# Side-chain changes in a nanobody designed against an ABM domain-containing protein

A helical tryptophan is the most distinctive residue of this site on the target, an ABM domain-containing protein: all three complementarity-determining regions (CDRs) of the nanobody binder meet it. Structures and effects on binding alike are computed from predicted interfaces, and none is measured.

Target sequence: MYASTFIFAKKQFDDEFHRLDQAIIKIARNIKGYVGEESWENPETGLISNVYYWESLEALHELMQHPTHKQAKASQNLWLNGYRVIISEIIHTYGDDQFPHPIATQHTPPTTGNTSTGAD

Starting binder: EVQLVESGGGLVQPGGSLTLSCAASGFTFSDYIMAWYRQAPGKKRELVAGITTSGSTGYADSVKGRFTISRDNAKNSVYLQMNSLRAEDTAVYYCAAWRLVVLDDVEIELYWGQGTLVTVSS

Predicted complex (target, then binder):
Amino acid sequence: MYASTFIFAKKQFDDEFHRLDQAIIKIARNIKGYVGEESWENPETGLISNVYYWESLEALHELMQHPTHKQAKASQNLWLNGYRVIISEIIHTYGDDQFPHPIATQHTPPTTGNTSTGAD
Amino acid sequence: EVQLVESGGGLVQPGGSLTLSCAASGFTFSDYIMAWYRQAPGKKRELVAGITTSGSTGYADSVKGRFTISRDNAKNSVYLQMNSLRAEDTAVYYCAAWRLVVLDDVEIELYWGQGTLVTVSS
């Protein structure tokens, strides 16, 4: 499983940016191998991090090759004052499931006791 | 019948200036992102400058501080002021208009002008 993390600095977000952002999300959700997405903002820096989750690199590459995504990337400096992309392989994930998340929790049972402490 | 007609290209010395113009017709100009692209011989076409419907602008790193894009929605026109021209700015310059169309699927509506040649030479 893979994550693509798009980190960026806001210059100006107009209605066109929001429509484009929604279009990219719609395209991503229609790709076989899309798992989910989430967005974070650092309130001190204003940096935004959009994280997309994928079953495979092939699924991620399908988004990257989409004409709408290519046009958005080619025109990103209309709305952004910089960006970074990080592509990661997810080795393991775990948590207590106290909030919903697009990635299912994986759990290793404790070495003592008779019950799993995992979620899912 | 969409038309984008570029003008203002020509021969100029290094350090010189030119203003490119693009007159648009056949669509609602104020709904489109307007852009200038260029293509030098043997190179891929590259974005030079763009301006959104709200007037937000963006520039390629190679032209920042030297080029200025503007639009006049009343005249259906987009302009590129090119200052401090260099030999590497020699290219065919294309006007482009694009918008996002969301119906059943997500599509890009993209129109191109015919291009105007800019030559920067001694």

Numbering is sequential along each chain and follows no antibody scheme. Initially, binder Ile33, Thr52 and Trp98 surround target Trp79. Each variant is built from and compared with the incumbent, the best design so far.

## 1. Leu100→Ile

Leu100→Ile in CDR3 is predicted to be neutral, so leucine stays. Leucine lies against target Arg19, Leu20 and Ala23, whereas isoleucine keeps only Leu20. Binder Trp98 gains contact with target Ser75, which may offset the loss.

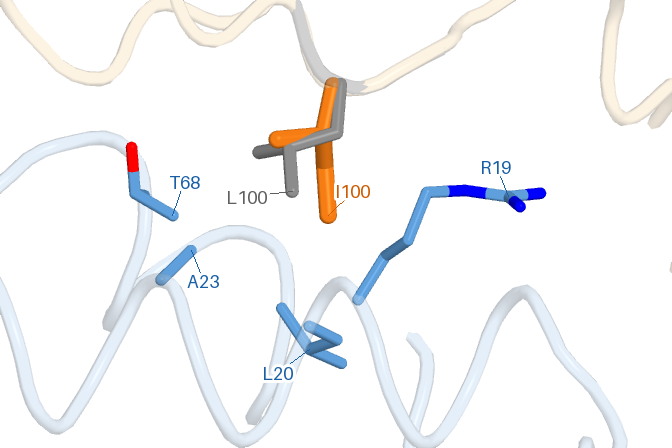
Leu100→Ile, with the old side chain in gray, the new one in orange and target Arg19, Leu20, Ala23 and Thr68 in blue. The close-ups each come from a single predicted structure, whose polar contacts are dashed; the text goes by what most predictions agree on, which may be fewer bonds.

## 2. Trp98→Leu

Trp98→Leu in CDR3 is predicted to destabilize the complex severely. Tryptophan rests against target Gln71 and Trp79, and with leucine the binder cannot be placed reliably. The broad indole ring probably supplies packing that a smaller side chain cannot.

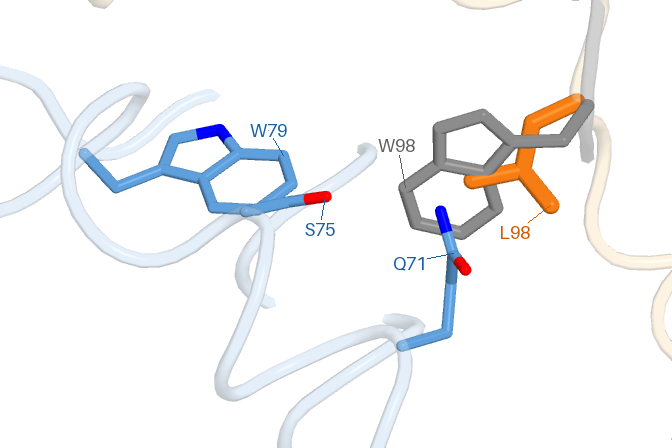
Trp98→Leu laid onto the incumbent's pose, beside target Gln71, Ser75 and Trp79.

## 3. Leu100→Tyr

Leu100→Tyr gives a far poorer predicted binder. Leucine fits against target Arg19, Leu20 and Ala23, but the tyrosine variant has no trustworthy binding geometry. A rigid aromatic ring may be too bulky beside this helix.

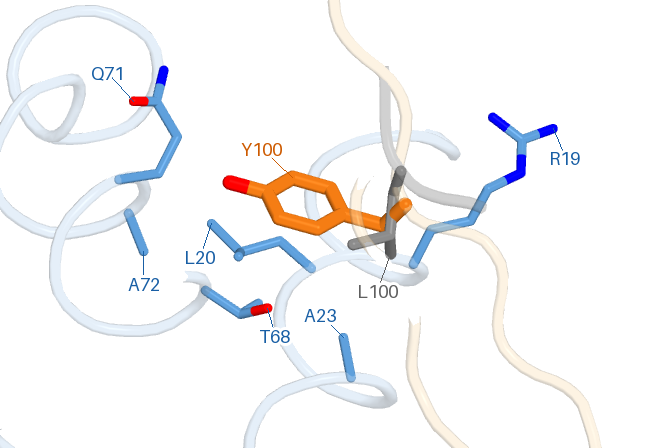
Leu100→Tyr among target Arg19, Leu20, Ala23, Thr68 and Gln71.

## 4. Ser56→Asn

Ser56→Asn in CDR2 is predicted to stabilize the complex and is carried forward. Serine hydrogen-bonds to the backbone of target Leu78; asparagine instead meets Gln12 and hydrogen-bonds to Asp14. Its longer amide side chain appears well suited to this polar target loop.

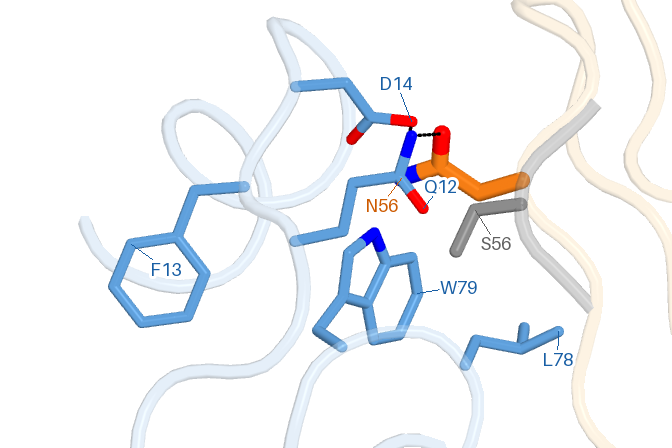
Ser56→Asn with target Gln12, Asp14 and Leu78.

## 5. Asp104→Tyr

Asp104→Tyr in CDR3 is predicted to be deleterious. Aspartate only grazes target Lys26, and tyrosine finds no lasting partner. The change may sacrifice a weak charge attraction while leaving an aromatic ring exposed.

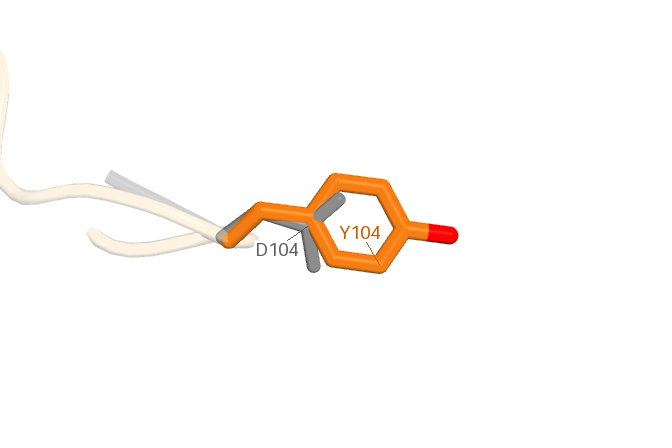
Asp104→Tyr, with no target residue near enough to draw.

## 6. Thr53→Ser and Leu100→Val

Together, Thr53→Ser and Leu100→Val yield a better predicted binder, which becomes the incumbent. In CDR2, serine keeps threonine's backbone and side-chain hydrogen bonds to target Glu16 but loses its packing there. Valine retains target Leu20 and gives up Arg19 and Ala23.

Elsewhere, binder Thr52 gains packing with target Asp14, binder Asn56 bonds to the target Gln12 backbone, and binder Trp98 reaches target Ser75. Smaller side chains may let their neighbors settle closer, though neither change can be credited alone.

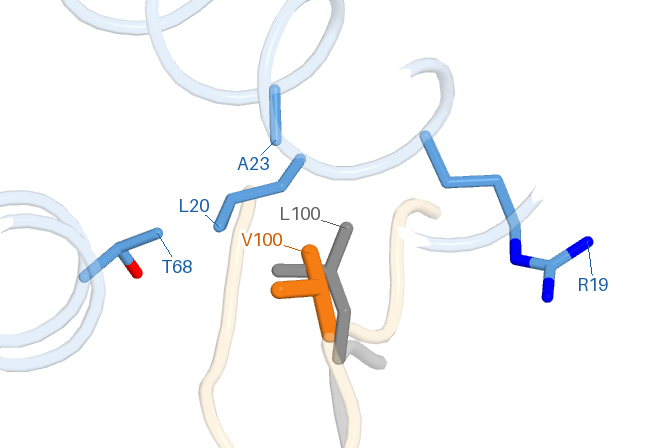
Leu100→Val facing target Arg19, Leu20, Ala23 and Thr68.

## 7. Val102→Trp

With Val102→Trp in CDR3, the design is a poorer predicted binder. Valine contacts target Lys26, and tryptophan adds Gln22 and Ala23. However, the backbone of binder Leu103 loses its hydrogen bond to target Lys26, suggesting that the extra bulk displaces the loop.

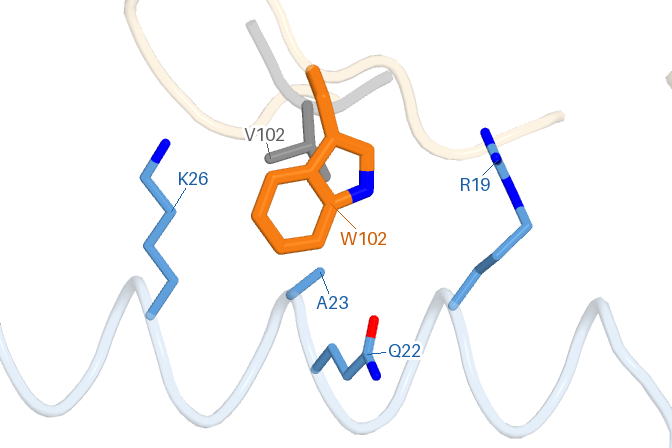
Val102→Trp alongside target Arg19, Gln22, Ala23 and Lys26.

## 8. Gly50→Phe and Ser53→Arg

The CDR2 pair Gly50→Phe and Ser53→Arg is predicted to be strongly deleterious. In the incumbent, glycine brushes target Leu78 and serine bonds to Glu16; the variant's placement is uncertain. Either enlargement could crowd the interface.

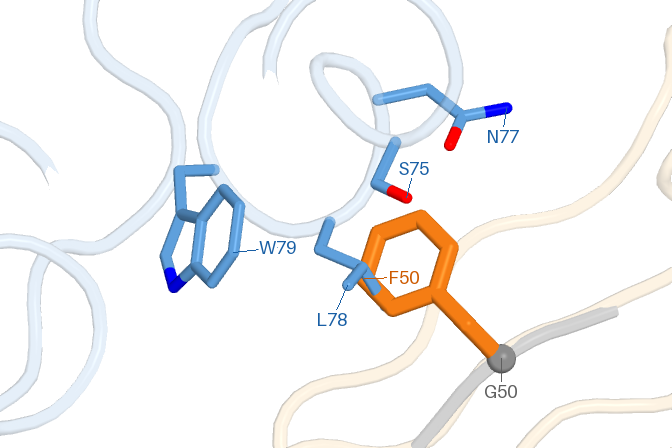
Gly50→Phe overlaid on the incumbent's pose, near target Asn77, Leu78 and Trp79.

## 9. Asp105→Glu

Asp105→Glu in CDR3 leaves predicted binding essentially unchanged and is not adopted. Neither residue engages the target consistently, so lengthening the side chain while keeping its charge plausibly matters little.

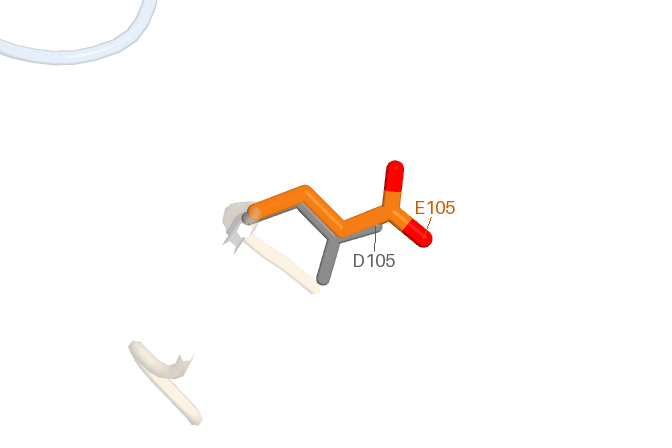
Asp105→Glu, with no target residue within drawing range.

## 10. Thr52→Lys

Thr52→Lys in CDR2 is predicted to destabilize the complex greatly. Threonine hydrogen-bonds to target Asp14 and nestles among Asp14, Glu16, Leu78 and Trp79. No dependable arrangement emerges with lysine, which is probably too long for this partly nonpolar niche despite the nearby acids.

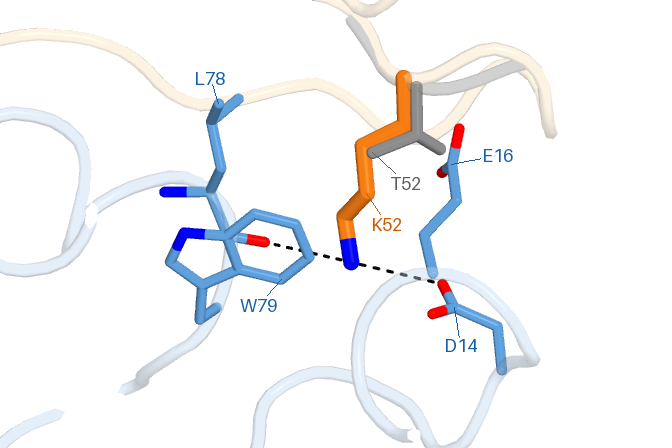
Thr52→Lys amid target Asp14, Glu16, Leu78 and Trp79.

## 11. Thr52→Ile and Ser53→Arg

Combining Thr52→Ile with Ser53→Arg produces a much poorer predicted binder. Isoleucine still touches target Asp14, Leu78 and Trp79 but lacks the hydroxyl that bonds to Asp14, while arginine loses serine's bonds to Glu16.

Binder Ser54 and Asn56 also lose their bonds to target Asp14, and Asn56 its bond to the target Gln12 backbone. A new backbone bond from binder Val100 to target Glu16 apparently cannot replace this network. The effects of the two changes are not separable.

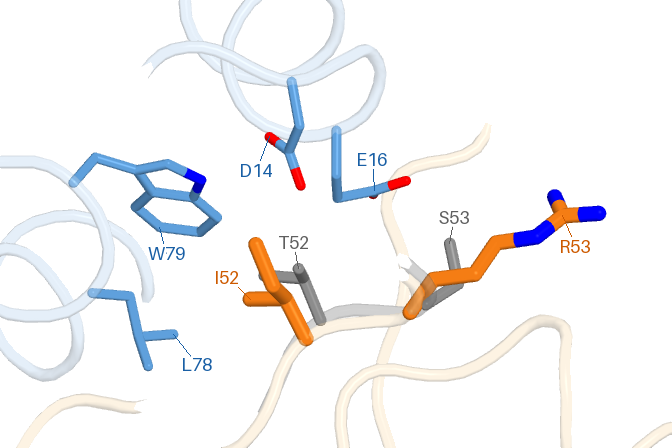
Thr52→Ile and Ser53→Arg with target Asp14, Glu16, Leu78 and Trp79.

## 12. Ile33→Phe and Gly58→Arg

Ile33→Phe in CDR1 and Gly58→Arg in CDR2 are jointly predicted to be highly deleterious. Isoleucine sits against target Glu16 and Trp79, and glycine skims Lys11, Asn77 and Leu78. The variant cannot be positioned with confidence, perhaps because one or both sites lack room.

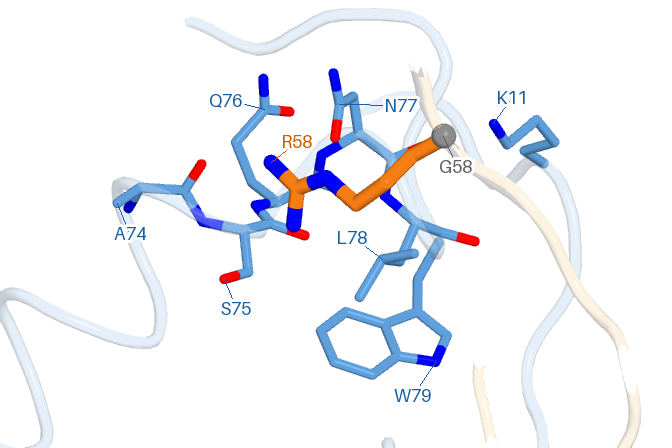
Gly58→Arg superimposed on the incumbent's pose, near target Lys11, Asn77 and Leu78.

## 13. Asp31→Lys

The predicted effect of Asp31→Lys in CDR1 is neutral, and the incumbent stands. Both residues make only marginal contact with target Glu16. Packing is lost between binder Thr52 and target Asp14, and between binder Val100 and target Leu20, possibly cancelling any benefit of the charge reversal.

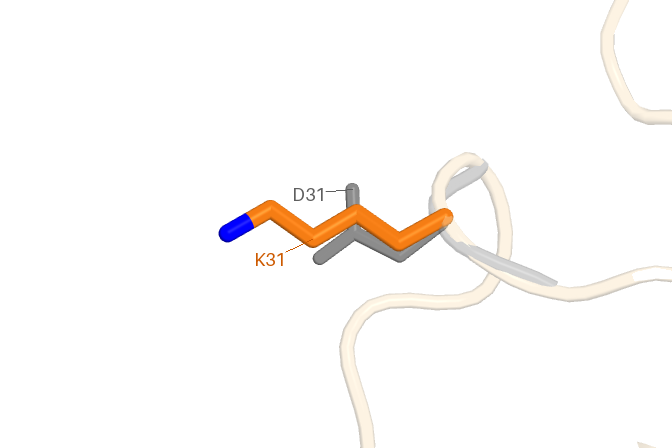
Asp31→Lys, with no target residue close enough to show.

## 14. Val100→Trp

Val100→Trp is predicted to destabilize the complex sharply. Valine contacts target Leu20; tryptophan also reaches Arg19, Thr68 and Ala72, while binder Val102 loses target Lys26. As with tyrosine here, a large ring seems to disturb the seating of CDR3.

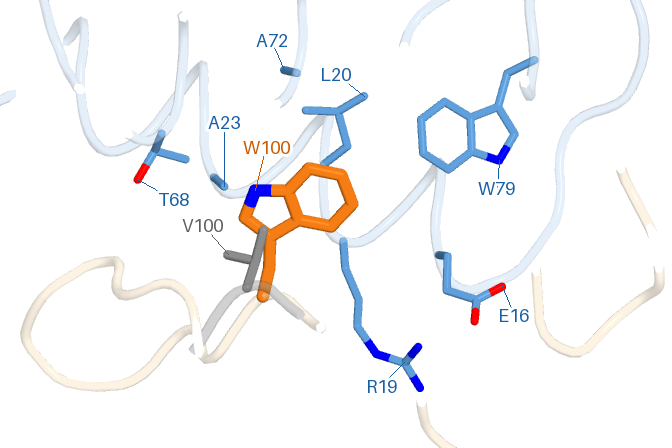
Val100→Trp among target Arg19, Leu20, Thr68 and Ala72.

## 15. Tyr59→Ser and Trp98→Gln

The variant carrying Tyr59→Ser and Trp98→Gln is a far poorer predicted binder, with no reliable docked structure. In the incumbent, the CDR2 tyrosine bonds through its backbone to target Asn77, and tryptophan covers Gln71, Ser75 and Trp79. Losing the indole could suffice, given Trp98→Leu, but Tyr59→Ser may contribute.

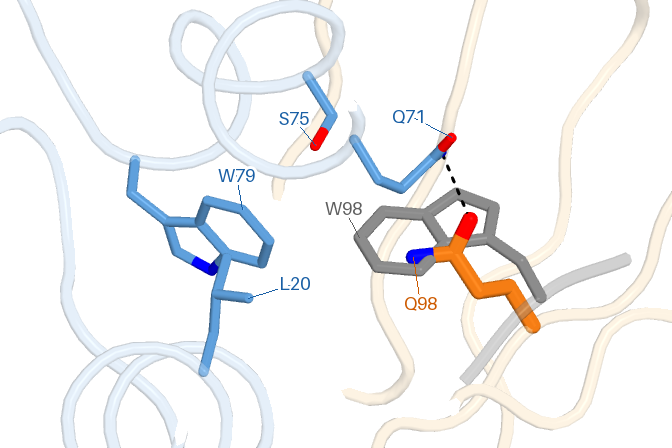
Trp98→Gln beside target Leu20, Gln71, Ser75 and Trp79.

## 16. Val106→Leu

Val106→Leu in CDR3 is predicted to be deleterious. Valine fits among target Ala23, Lys26, Ile27 and Thr68, and leucine loses Thr68. Binder Val102 and Leu103 also release target Lys26, and binder Thr52 loses packing with target Asp14. The longer side chain may shift the binder.

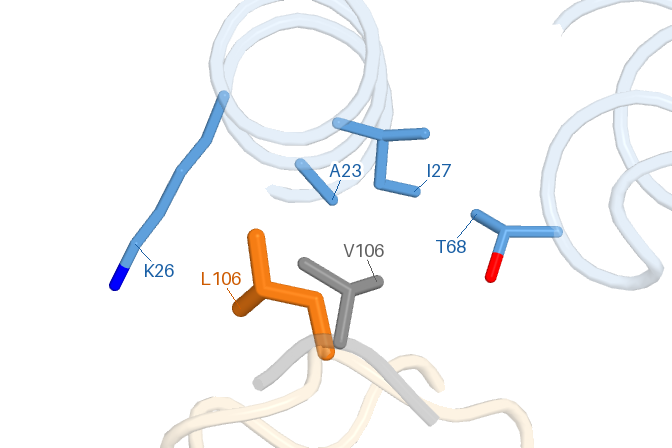
Val106→Leu against target Ala23, Lys26, Ile27 and Thr68.

## 17. Asn56→Lys

Asn56→Lys makes a poorer predicted binder. Asparagine hydrogen-bonds to target Asp14 and to the backbone and side chain of Gln12. Lysine touches both residues without those bonds, suggesting that amide geometry matters more here than positive charge.

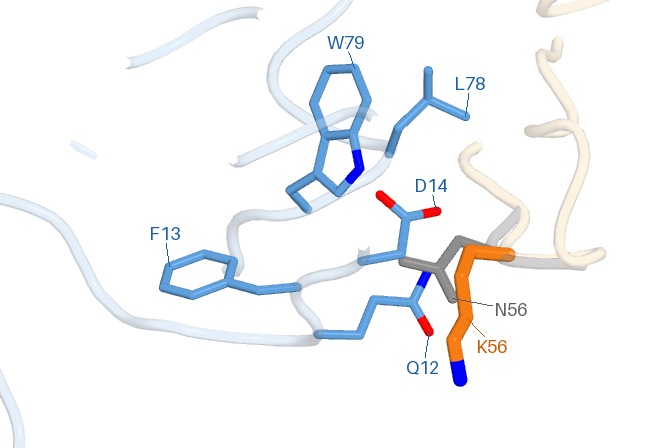
Asn56→Lys near target Gln12, Phe13 and Asp14.

## 18. Ile108→Leu

Ile108→Leu in CDR3 is predicted to be beneficial and is kept. Leucine preserves contact with target Gln71 and exchanges Thr68 for Pro67, while binder Val102 loses target Lys26. Its branching may fit this helix better, although the contacts alone do not explain the gain.

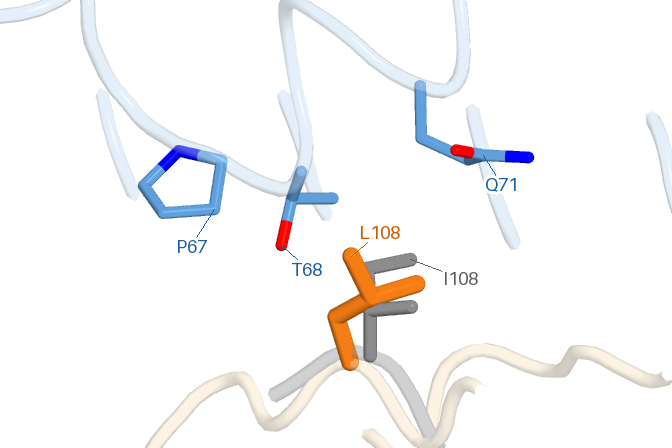
Ile108→Leu with target Pro67, Thr68 and Gln71.

## The final design and what the target favors

The best design carries Thr53→Ser, Ser56→Asn, Leu100→Val and Ile108→Leu. It is a far better predicted binder than the start, with a confidently modelled interface.

Final binder: EVQLVESGGGLVQPGGSLTLSCAASGFTFSDYIMAWYRQAPGKKRELVAGITSSGNTGYADSVKGRFTISRDNAKNSVYLQMNSLRAEDTAVYYCAAWRVVVLDDVELELYWGQGTLVTVSS

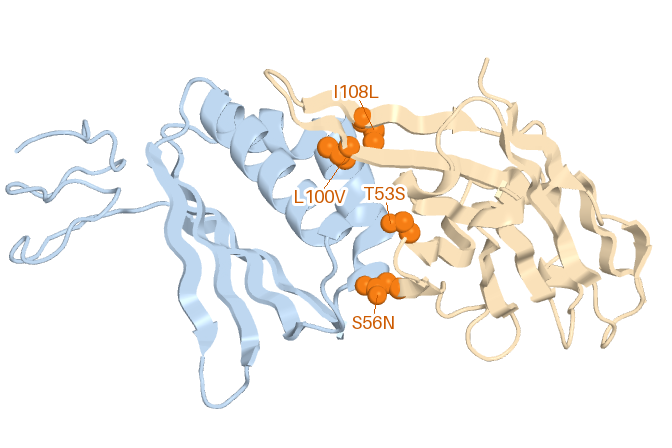
The final complex, with the target pale blue, the binder pale orange and side chains that differ from the start as orange spheres.

The predictions favor a nonpolar core around target Trp79, with tryptophan at binder position 98 and Ile33 alongside. Near target Gln12 and Asp14, they favor compact hydrogen-bonding side chains: binder Thr52, Ser54 and Asn56. Binder Tyr37 bonds to target Gln71, and the backbones of binder Thr57, Tyr59, Leu103 and Asp104 add further hydrogen bonds.

Against the target helices, modest aliphatic residues fare best, with valine at binder positions 100, 102 and 106 and leucine at 108. The predictions disfavor removing Trp98, placing aromatics at 100, 102 or 104, lengthening 106, and putting lysine at 52 or 56. Bulky residues at 33, 50, 53 and 58 also warrant caution, though they appear only in paired changes. Overall, close fit and intact hydrogen bonds are expected to serve this target better than added bulk or charge.